# Editing a minibinder against a Cro/CI family regulator

The target is a Cro/CI family transcriptional regulator from the Pseudomonas syringae group.

Target sequence: MQNFGERLIEERRKSALSQSEFAAMGGVRANAQANYEMGKRKPKLDYLAAIAKGGVDVLYVVTGQHVPVSSTGLNVREVEVIQDFRKLNDGDQRAVERISSSLPKHGPVPTRPALSNHVSENSSLI

Starting binder: SEEEKESVMFEAIEQMIERALEQAEGNEEERARVERKLQAMIDYFEENDDEDDDEDAEEFIKFLKALLA

The two are predicted to dock like this:
């Protein structure tokens, strides 16, 4: 679930500003900005108006609605993954599901046909 | 005149809303999305404003509600 603070961080990264520089754009100190980004406080209209002048999408930051989402409130990255998944054929969808279920806490080393052409076929990787 | 600084204060957000409504012109689904965003903004400011007596936020809430009317 993506909260207000995470959306605010996204907009700051789009602006290429540091936390202190973004705070100054909004008329607040870095401490206040950090609290907004952690979700500890919600900014008031004055702050939102100031960052809007700087080009921040305040409608997105406040509402969290760029695309239709389920009642569980998927974030932007999750929505993009789902949209890409829906474009896959059945076989590729199954492959993605296998990869997803295979990665509980660690990522195994992927094997690719192009890589095996340059490496010993009988390495200990199965 | 320099006496109208209150309306200038919210200009960027108001322009953002106007653009969203213009982009939704002729599209009922997109219009409904914009209206839900406006309602979510109203809810946001009503939750944050209850104890602070923020007259600017109250005026902005009235503006948002008028757009939905």
């Amino acid at each position: 679930m993506q909260n207000f603070g995470e959306r605010l961080i996204e907009e700051r990264r789009k602006s290429a500003l540091s936390q202190s520089e973004f705070a100054a754009m909004g008329g607040v100190r870095a401490n206040a900005q950090a609290n907004y980004e952690m979700g500890k406080r919600k900014p008031k209209l004055d702050y939102l108006a100031a960052i809007a002048k700087g080009g921040v999408d305040v409608l997105y930051v406040v509402t969290g609605q760029h695309v239709p989402v389920s009642s569980t409130g998927l974030n932007v990255r999750e929505v993009e993954v789902i949209q890409d998944f829906r474009k896959l054929n059945d076989g590729d969808q199954r492959a993605v599901e296998r990869i997803s279920s295979s990665l509980p806490k660690h990522g195994p080393v992927p094997t690719r046909p192009a890589l095996s052409n340059h490496v010993s076929e009988n390495s200990s990787l199965i | 005149s320099e006496e109208e600084k209150e309306s200038v204060m919210f200009e960027a957000i108001e322009q953002m809303i106007e653009r969203a409504l213009e982009q939704a012109e002729g599209n009922e689904e997109e219009r409904a999305r914009v209206e839900r965003k406006l309602q979510a903004m109203i809810d946001y400011f009503e939750e944050n404003d209850d104890e602070d007596d923020d007259e600017d936020a109250e005026e902005f809430i009235k503006f948002l509600k008028a757009l939905l009317a």

Every structure here was predicted and every effect judged by a computed interface score, with nothing measured.

## 1. Met16 to Ile, Arg36 to His, Tyr44 to Met

The starting binder was the first template. Its Met16 lay against the target's Ala52, Asp57 and Leu59, and Arg36 grazed Gln65. Tyr44 packed against target Lys42, Leu48 and Val62 and hydrogen-bonded to the Pro43 backbone.

The mutant was far inferior by the score and was dropped. It could not be placed reliably on the target. Losing tyrosine's ring and hydroxyl may have mattered, but no edit could be blamed individually.

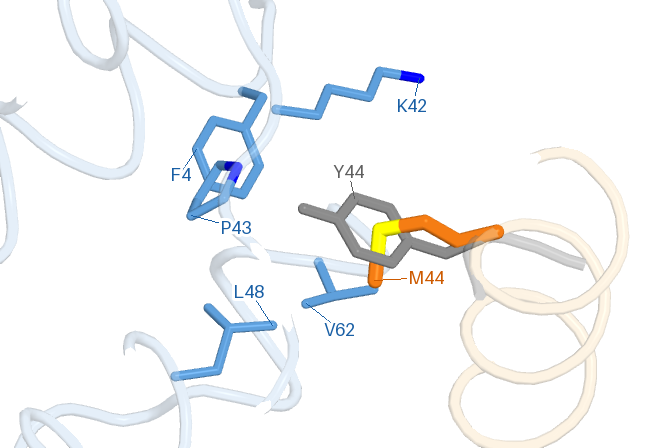
Tyr44 to Met, overlaid on the template's pose near target Lys42, Pro43, Leu48 and Val62, with the old side chain gray, the new one orange and target residues blue. Throughout, dashed lines are the polar contacts of just the one model drawn; the discussion ignores those that don't recur across predictions.

## 2. Phe10 to Tyr

Phe10, in a binder loop, rested on the target's Leu45. Computed binding stayed about level, so the template was unchanged. Tyrosine kept that contact, reached target Ala49 and hydrogen-bonded to Asp46. An exposed hydrogen bond may gain little over one to water.

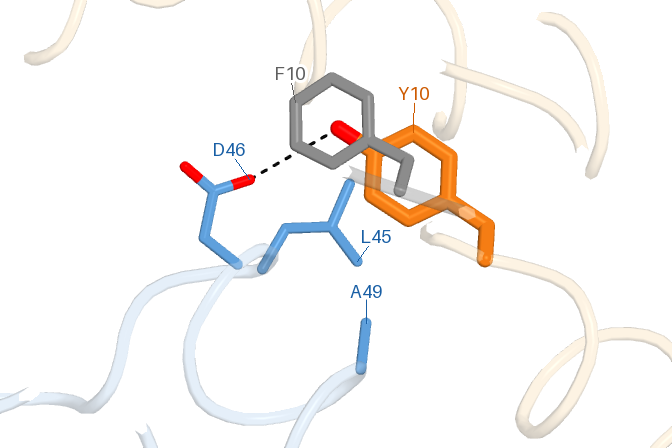
Phe10 to Tyr beside target Leu45, Asp46 and Ala49.

## 3. Met16 to Gln, Lys37 to Ala

Met16, in binder helix 2, touched the target's Ala52, Asp57 and Leu59. Lys37, in helix 3, lay along target Thr63 and Gln65, hydrogen-bonding to the latter's backbone.

Computed binding went up, and this mutant became the template. Gln16 hydrogen-bonded to the target backbone at Val56 and Val58, while Ala37 still touched Thr63. Binder Ile13 also gained target Val58, and binder Ala20 gained Val67. An amide plausibly suited the accessible backbone better than methionine, though either edit could have contributed.

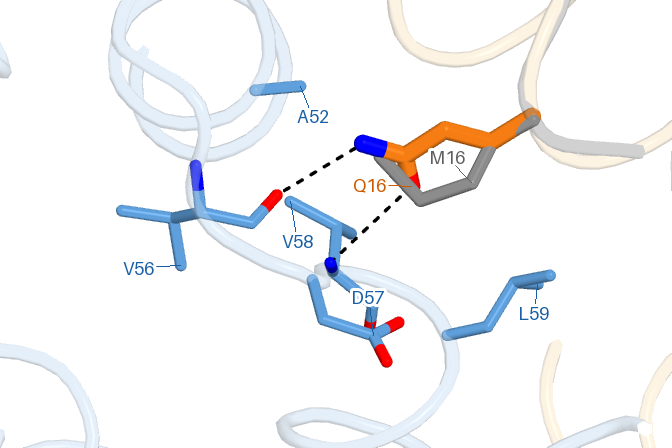
Met16 to Gln near target Val56, Val58 and Leu59, with the old binder overlaid on the new pose.

## 4. Ala12 to Ile, Asp54 to Gln

Binder Ala12 sat against the target's helical Ala52 and Lys53, while Asp54 only brushed Lys44. The pair was predicted to be harmful and was discarded. Ile12 touched the same partners, and Gln54 had no lasting contact. A branched side chain may have crowded the helix, or the charge near Lys44 may have been missed.

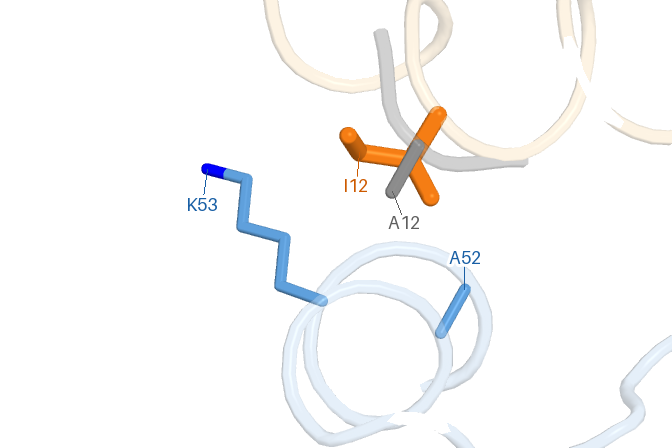
Ala12 to Ile against target Ala52 and Lys53.

## 5. Gln23 to Ala, Asp53 to Pro

Gln23, in binder helix 2, skimmed the target's Val69, and the binder's loop residue Asp53 had no regular partner. The mutant was superior by the score and replaced the template.

Ala23 settled against Val69, and Pro53 lightly touched target Lys44. Binder Tyr44 and Glu47 gained backbone hydrogen bonds with target Lys42, and binder Asp54 packed against Lys44. Alanine may have allowed a closer approach, and proline may have stiffened the loop.

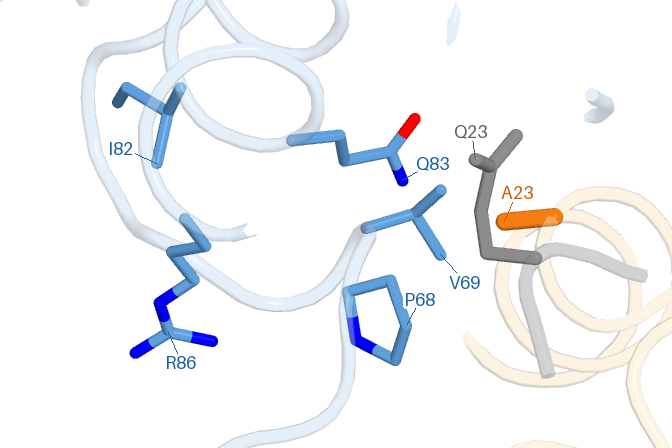
Gln23 to Ala near target Pro68 and Val69.

## 6. Gln16 to Asn, Glu18 to Trp

Binder Gln16 bonded to the target backbone at Val56 and Val58, whereas Glu18 made no steady contact. These edits were expected to hurt and were not kept. Trp18 found no partner, and Asn16 merely grazed target Ala52, Val56 and Leu59. Asparagine, one carbon shorter, probably could not reach the backbone.

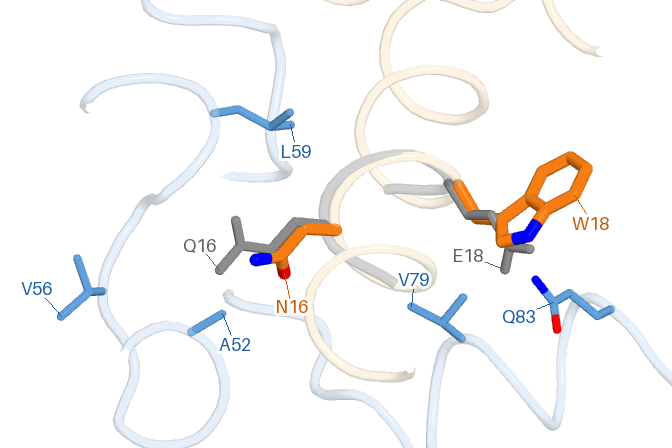
Gln16 to Asn and Glu18 to Trp with target Ala52, Val56 and Leu59, the old binder overlaid on the new pose.

## 7. Arg33 to Asn, Tyr44 to Trp, Asp54 to Tyr

Binder Arg33 hydrogen-bonded to the target's His66 backbone. Tyr44 lay among target Lys42, Leu48 and Val62 and bonded to Pro43, while Asp54 touched Lys44 and bonded to the Leu45 backbone.

Computed binding went down, and the template stood. Trp44 kept the Pro43 bond and touched target Phe4 but lost Leu48. Asn33 and Tyr54 made only glancing contacts, and the backbone bonds with target Lys42 disappeared. The lost hydrogen bonds were a plausible cause.

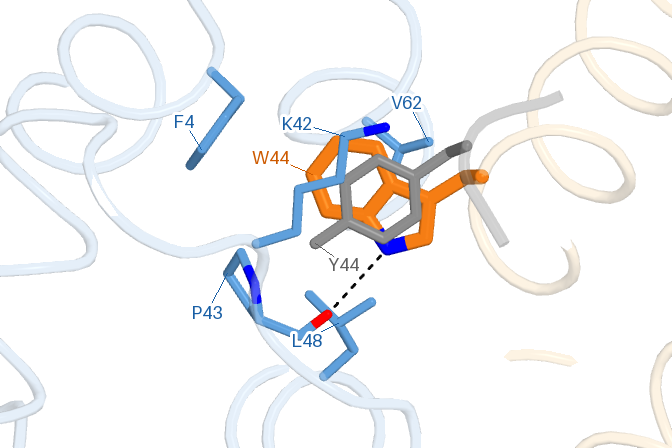
Tyr44 to Trp among target Phe4, Lys42, Pro43, Leu48 and Val62.

## 8. Phe45 to Val

Phe45, in binder helix 3, covered the target's Leu45 and Leu48. This single edit was predicted to be harmful and was rejected. Valine reached only Leu45, and the neighboring backbone bonds with target Lys42 were lost. The large ring seemed necessary to span the leucines and perhaps to brace the adjacent binder loop.

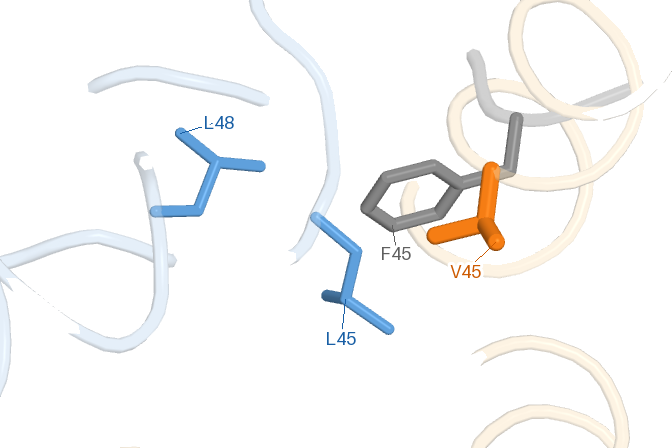
Phe45 to Val beside target Leu45 and Leu48.

## 9. Ala12 to Leu, Pro53 to Ser

Binder Ala12 faced the target's Ala52 and Lys53, and Pro53 brushed Lys44. Computed binding fell sharply, so neither edit was retained. Leu12 lost Ala52, Ser53 had no stable partner, and the backbone bonds with target Lys42 vanished. Crowding at binder position 12, a looser loop, or both could explain this.

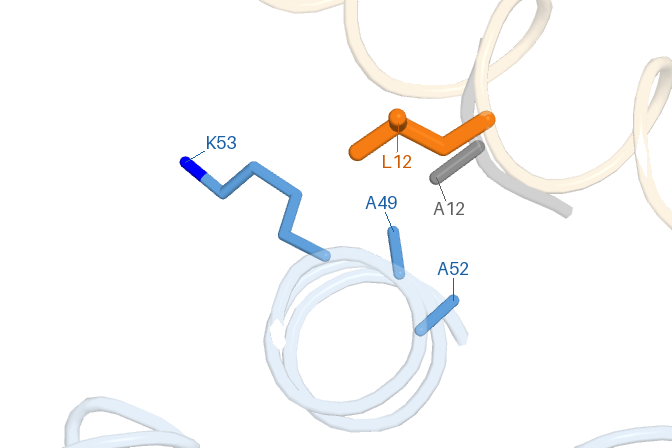
Ala12 to Leu near target Ala49, Ala52 and Lys53.

## 10. Ile13 to Tyr, Glu18 to Phe

Binder Ile13 packed against the target's Leu48 and Ala49, while Glu18 had no consistent contact. The pair was predicted to be harmless but no improvement, and the template stayed. Tyr13 additionally reached target Leu45, Val58 and Leu59, and Phe18 remained unengaged. The patch apparently had room for a ring, but the contacts did not explain why broader packing brought no gain.

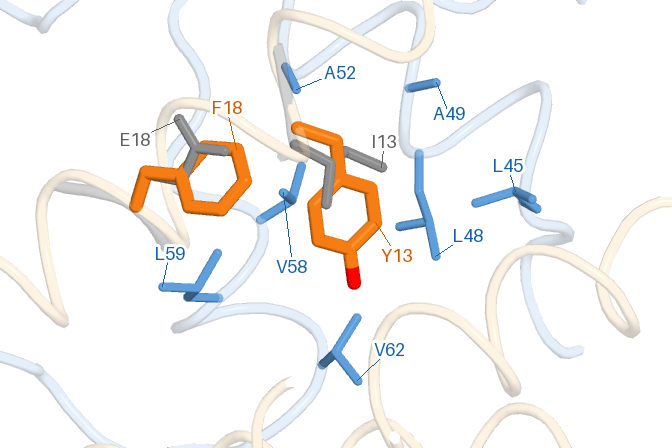
Ile13 to Tyr and Glu18 to Phe with target Leu45, Leu48, Ala49, Val58 and Leu59, the old binder overlaid on the new pose.

## 11. Tyr44 to Phe, Phe45 to Ala

Binder Tyr44 bonded to the target's Lys42 and Pro43 and packed against Leu48 and Val62, while Phe45 covered Leu45 and Leu48. By the score, the mutant was greatly inferior, and it was set aside.

Phe44 still packed well but lacked the hydrogen bonds. Ala45 lost Leu48, and binder Asp54 released target Lys44 and Leu45. Shrinking Phe45 probably hurt as it had in mutant 8, and the missing hydroxyl may have added to the cost.

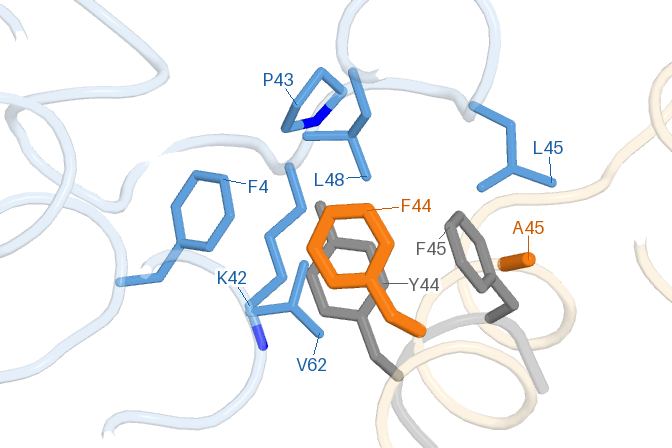
Tyr44 to Phe and Phe45 to Ala among target Lys42, Pro43, Leu45, Leu48 and Val62.

## 12. Glu47 to Tyr

The binder's loop residue Glu47 hydrogen-bonded through its backbone to target Lys42. Computed binding hardly moved, and the edit was not adopted. Tyr47 made the same bond, as might be expected of a contact that does not use the side chain.

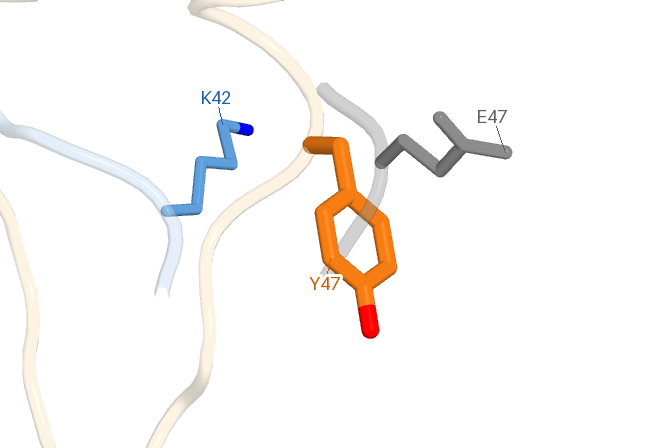
Glu47 to Tyr beside target Lys42.

## 13. Phe45 to Leu, Asp52 to Asn, Asp54 to Glu

Binder Phe45 spanned the target's Leu45 and Leu48, Asp52 formed a salt bridge with Lys44, and Asp54 bonded to the Leu45 backbone. The combination was expected to hurt and was not carried forward.

The new leucine missed target Leu48, and neutral Asn52 gave up the salt bridge. Glu54 lost the backbone bond and brought its charge near the target's acidic Asp46. Each change was a credible contributor.

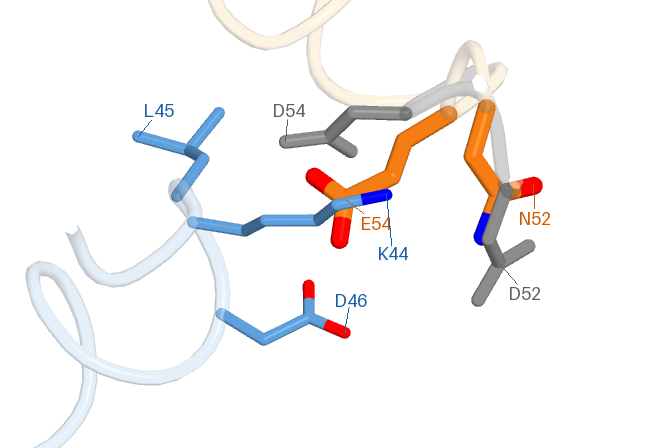
Asp54 to Glu and Asp52 to Asn near target Lys44, Leu45 and Asp46, with the old binder overlaid on the new pose.

## 14. Glu30 to Leu

Glu30, in binder helix 3, leaned on Pro68 in a target loop. The edit was predicted to be helpful and entered the template. Leu30 kept Pro68 and added target Gly73, although binder Ala37 lost Thr63. A nonpolar side chain probably suited the proline ring better than a carboxylate, which is costly to shield from water.

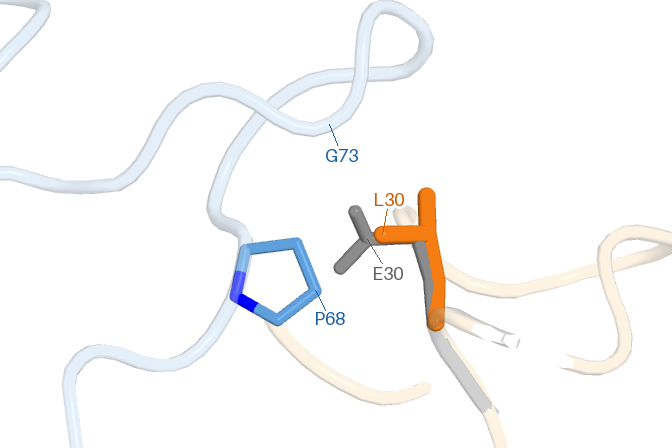
Glu30 to Leu by target Pro68 and Gly73, with the old binder overlaid on the new pose.

## 15. Ala12 to Ile, Ala37 to Gly, Phe60 to Tyr

Binder Ala12 touched the target's Ala52 and Lys53, Ala37 touched Gln65, and Phe60, in helix 4, touched Leu45. Computed binding dropped steeply, leaving the template in place.

Ile12 lost Ala52, Gly37 scarcely reached target Thr63, and Tyr60 kept Leu45. Other helix 2 contacts with target Leu59, Val69 and Ser70 disappeared. Bulk at position 12 may have displaced that helix, and glycine may have weakened helix 3.

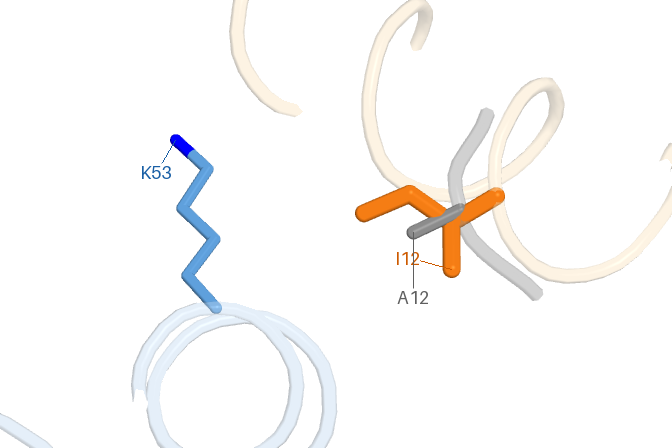
Ala12 to Ile beside target Lys53, with the old binder overlaid on the new pose.

## 16. Leu30 to Ala, Asp54 to Glu

Binder Leu30 covered the target's Pro68 and Gly73, while Asp54 touched Lys44 and bonded to the Leu45 backbone. The mutant scored as inferior and was abandoned. Ala30 hardly reached Pro68. Glu54 kept its backbone bond this time but again approached target Asp46. Lost packing and charge repulsion were both plausible causes.

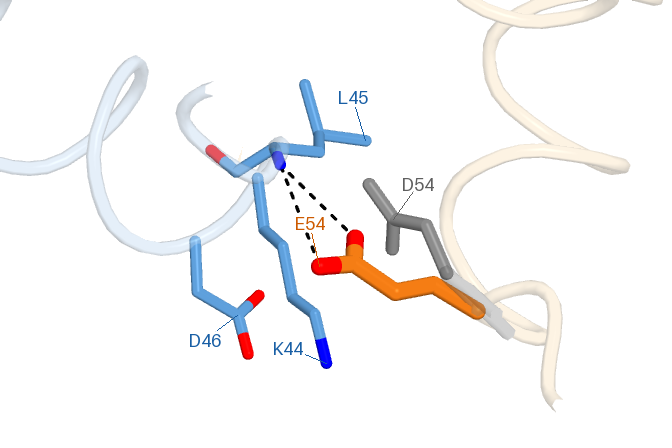
Asp54 to Glu near target Lys44, Leu45 and Asp46.

## 17. Gln16 to Asn, Arg33 to Met

Binder Gln16 bonded to the target's Val56 and Val58 and touched Leu59, while Arg33 only skimmed Gln65, His66 and Gly73. The pair was predicted to be very harmful and was rejected.

Asn16 lost all steady contact, again suggesting insufficient reach. Met33 packed against target Pro68, but binder Ala23 and Val34 lost that residue and binder Leu30 lost Gly73, so methionine may have displaced its neighbors.

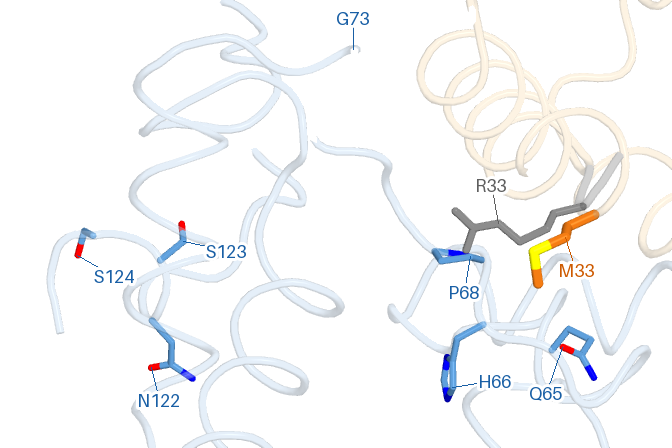
Arg33 to Met near target Gln65, His66, Pro68 and Gly73.

## 18. Phe10 to Tyr, Glu11 to Arg, Glu14 to Ala

Binder Phe10 rested on the target's Leu45, while Glu11 and Glu14 in helix 2 had no regular partners. Computed binding rose, and all three edits were kept.

Tyr10 stayed on Leu45, now joined by binder Met9, but Arg11 and Ala14 made no steady contacts. Tyrosine alone had been neutral on an earlier template, and the contacts did little to explain the gain. Reduced negative charge or a steadier helix may have contributed.

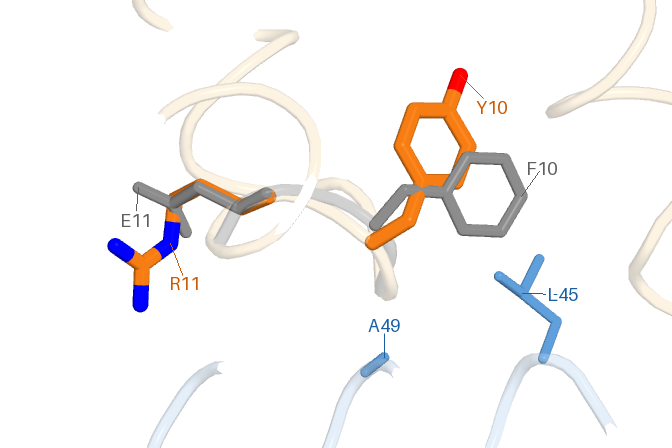
Phe10 to Tyr and Glu11 to Arg near target Leu45 and Ala49.

## What the predictions favor

Mutant 18 was the best design overall, far superior to the start by the score and with a confidently predicted interface. It carried Tyr10, Arg11, Ala14, Gln16, Ala23, Leu30, Ala37 and Pro53.

Final binder: SEEEKESVMYRAIAQQIERALEAAEGNEELRARVERALQAMIDYFEENDDEDPDEDAEEFIKFLKALLA

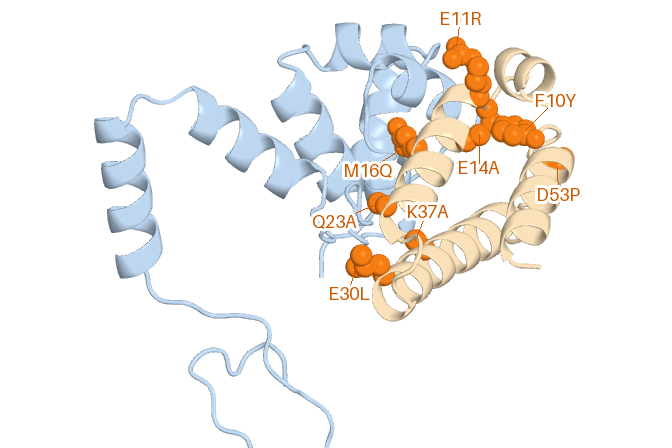
The whole final complex, with the target pale blue, the binder pale orange and side chains that differ from the start as orange spheres.

The predictions favor nonpolar cover for the target's Leu45, Leu48, Val58, Leu59 and Val62, supplied by binder Ile13, Ile17, Met41, Phe45 and aromatics at 10 and 60. At target Pro68 and Val69, they favor binder Leu30 and a small Ala23.

They also favor polar groups that reach the target backbone: binder Gln16 for Val56 and Val58, Tyr44 for Pro43, and Asp54 for Leu45. Binder Asp52 complements target Lys44, and Pro53 may steady that binder loop.

The clearest change to avoid is shrinking binder Phe45. Enlarging Ala12, shortening Gln16, replacing Tyr44 and extending Asp54 toward target Asp46 also look unfavorable, though each was tested only alongside other edits.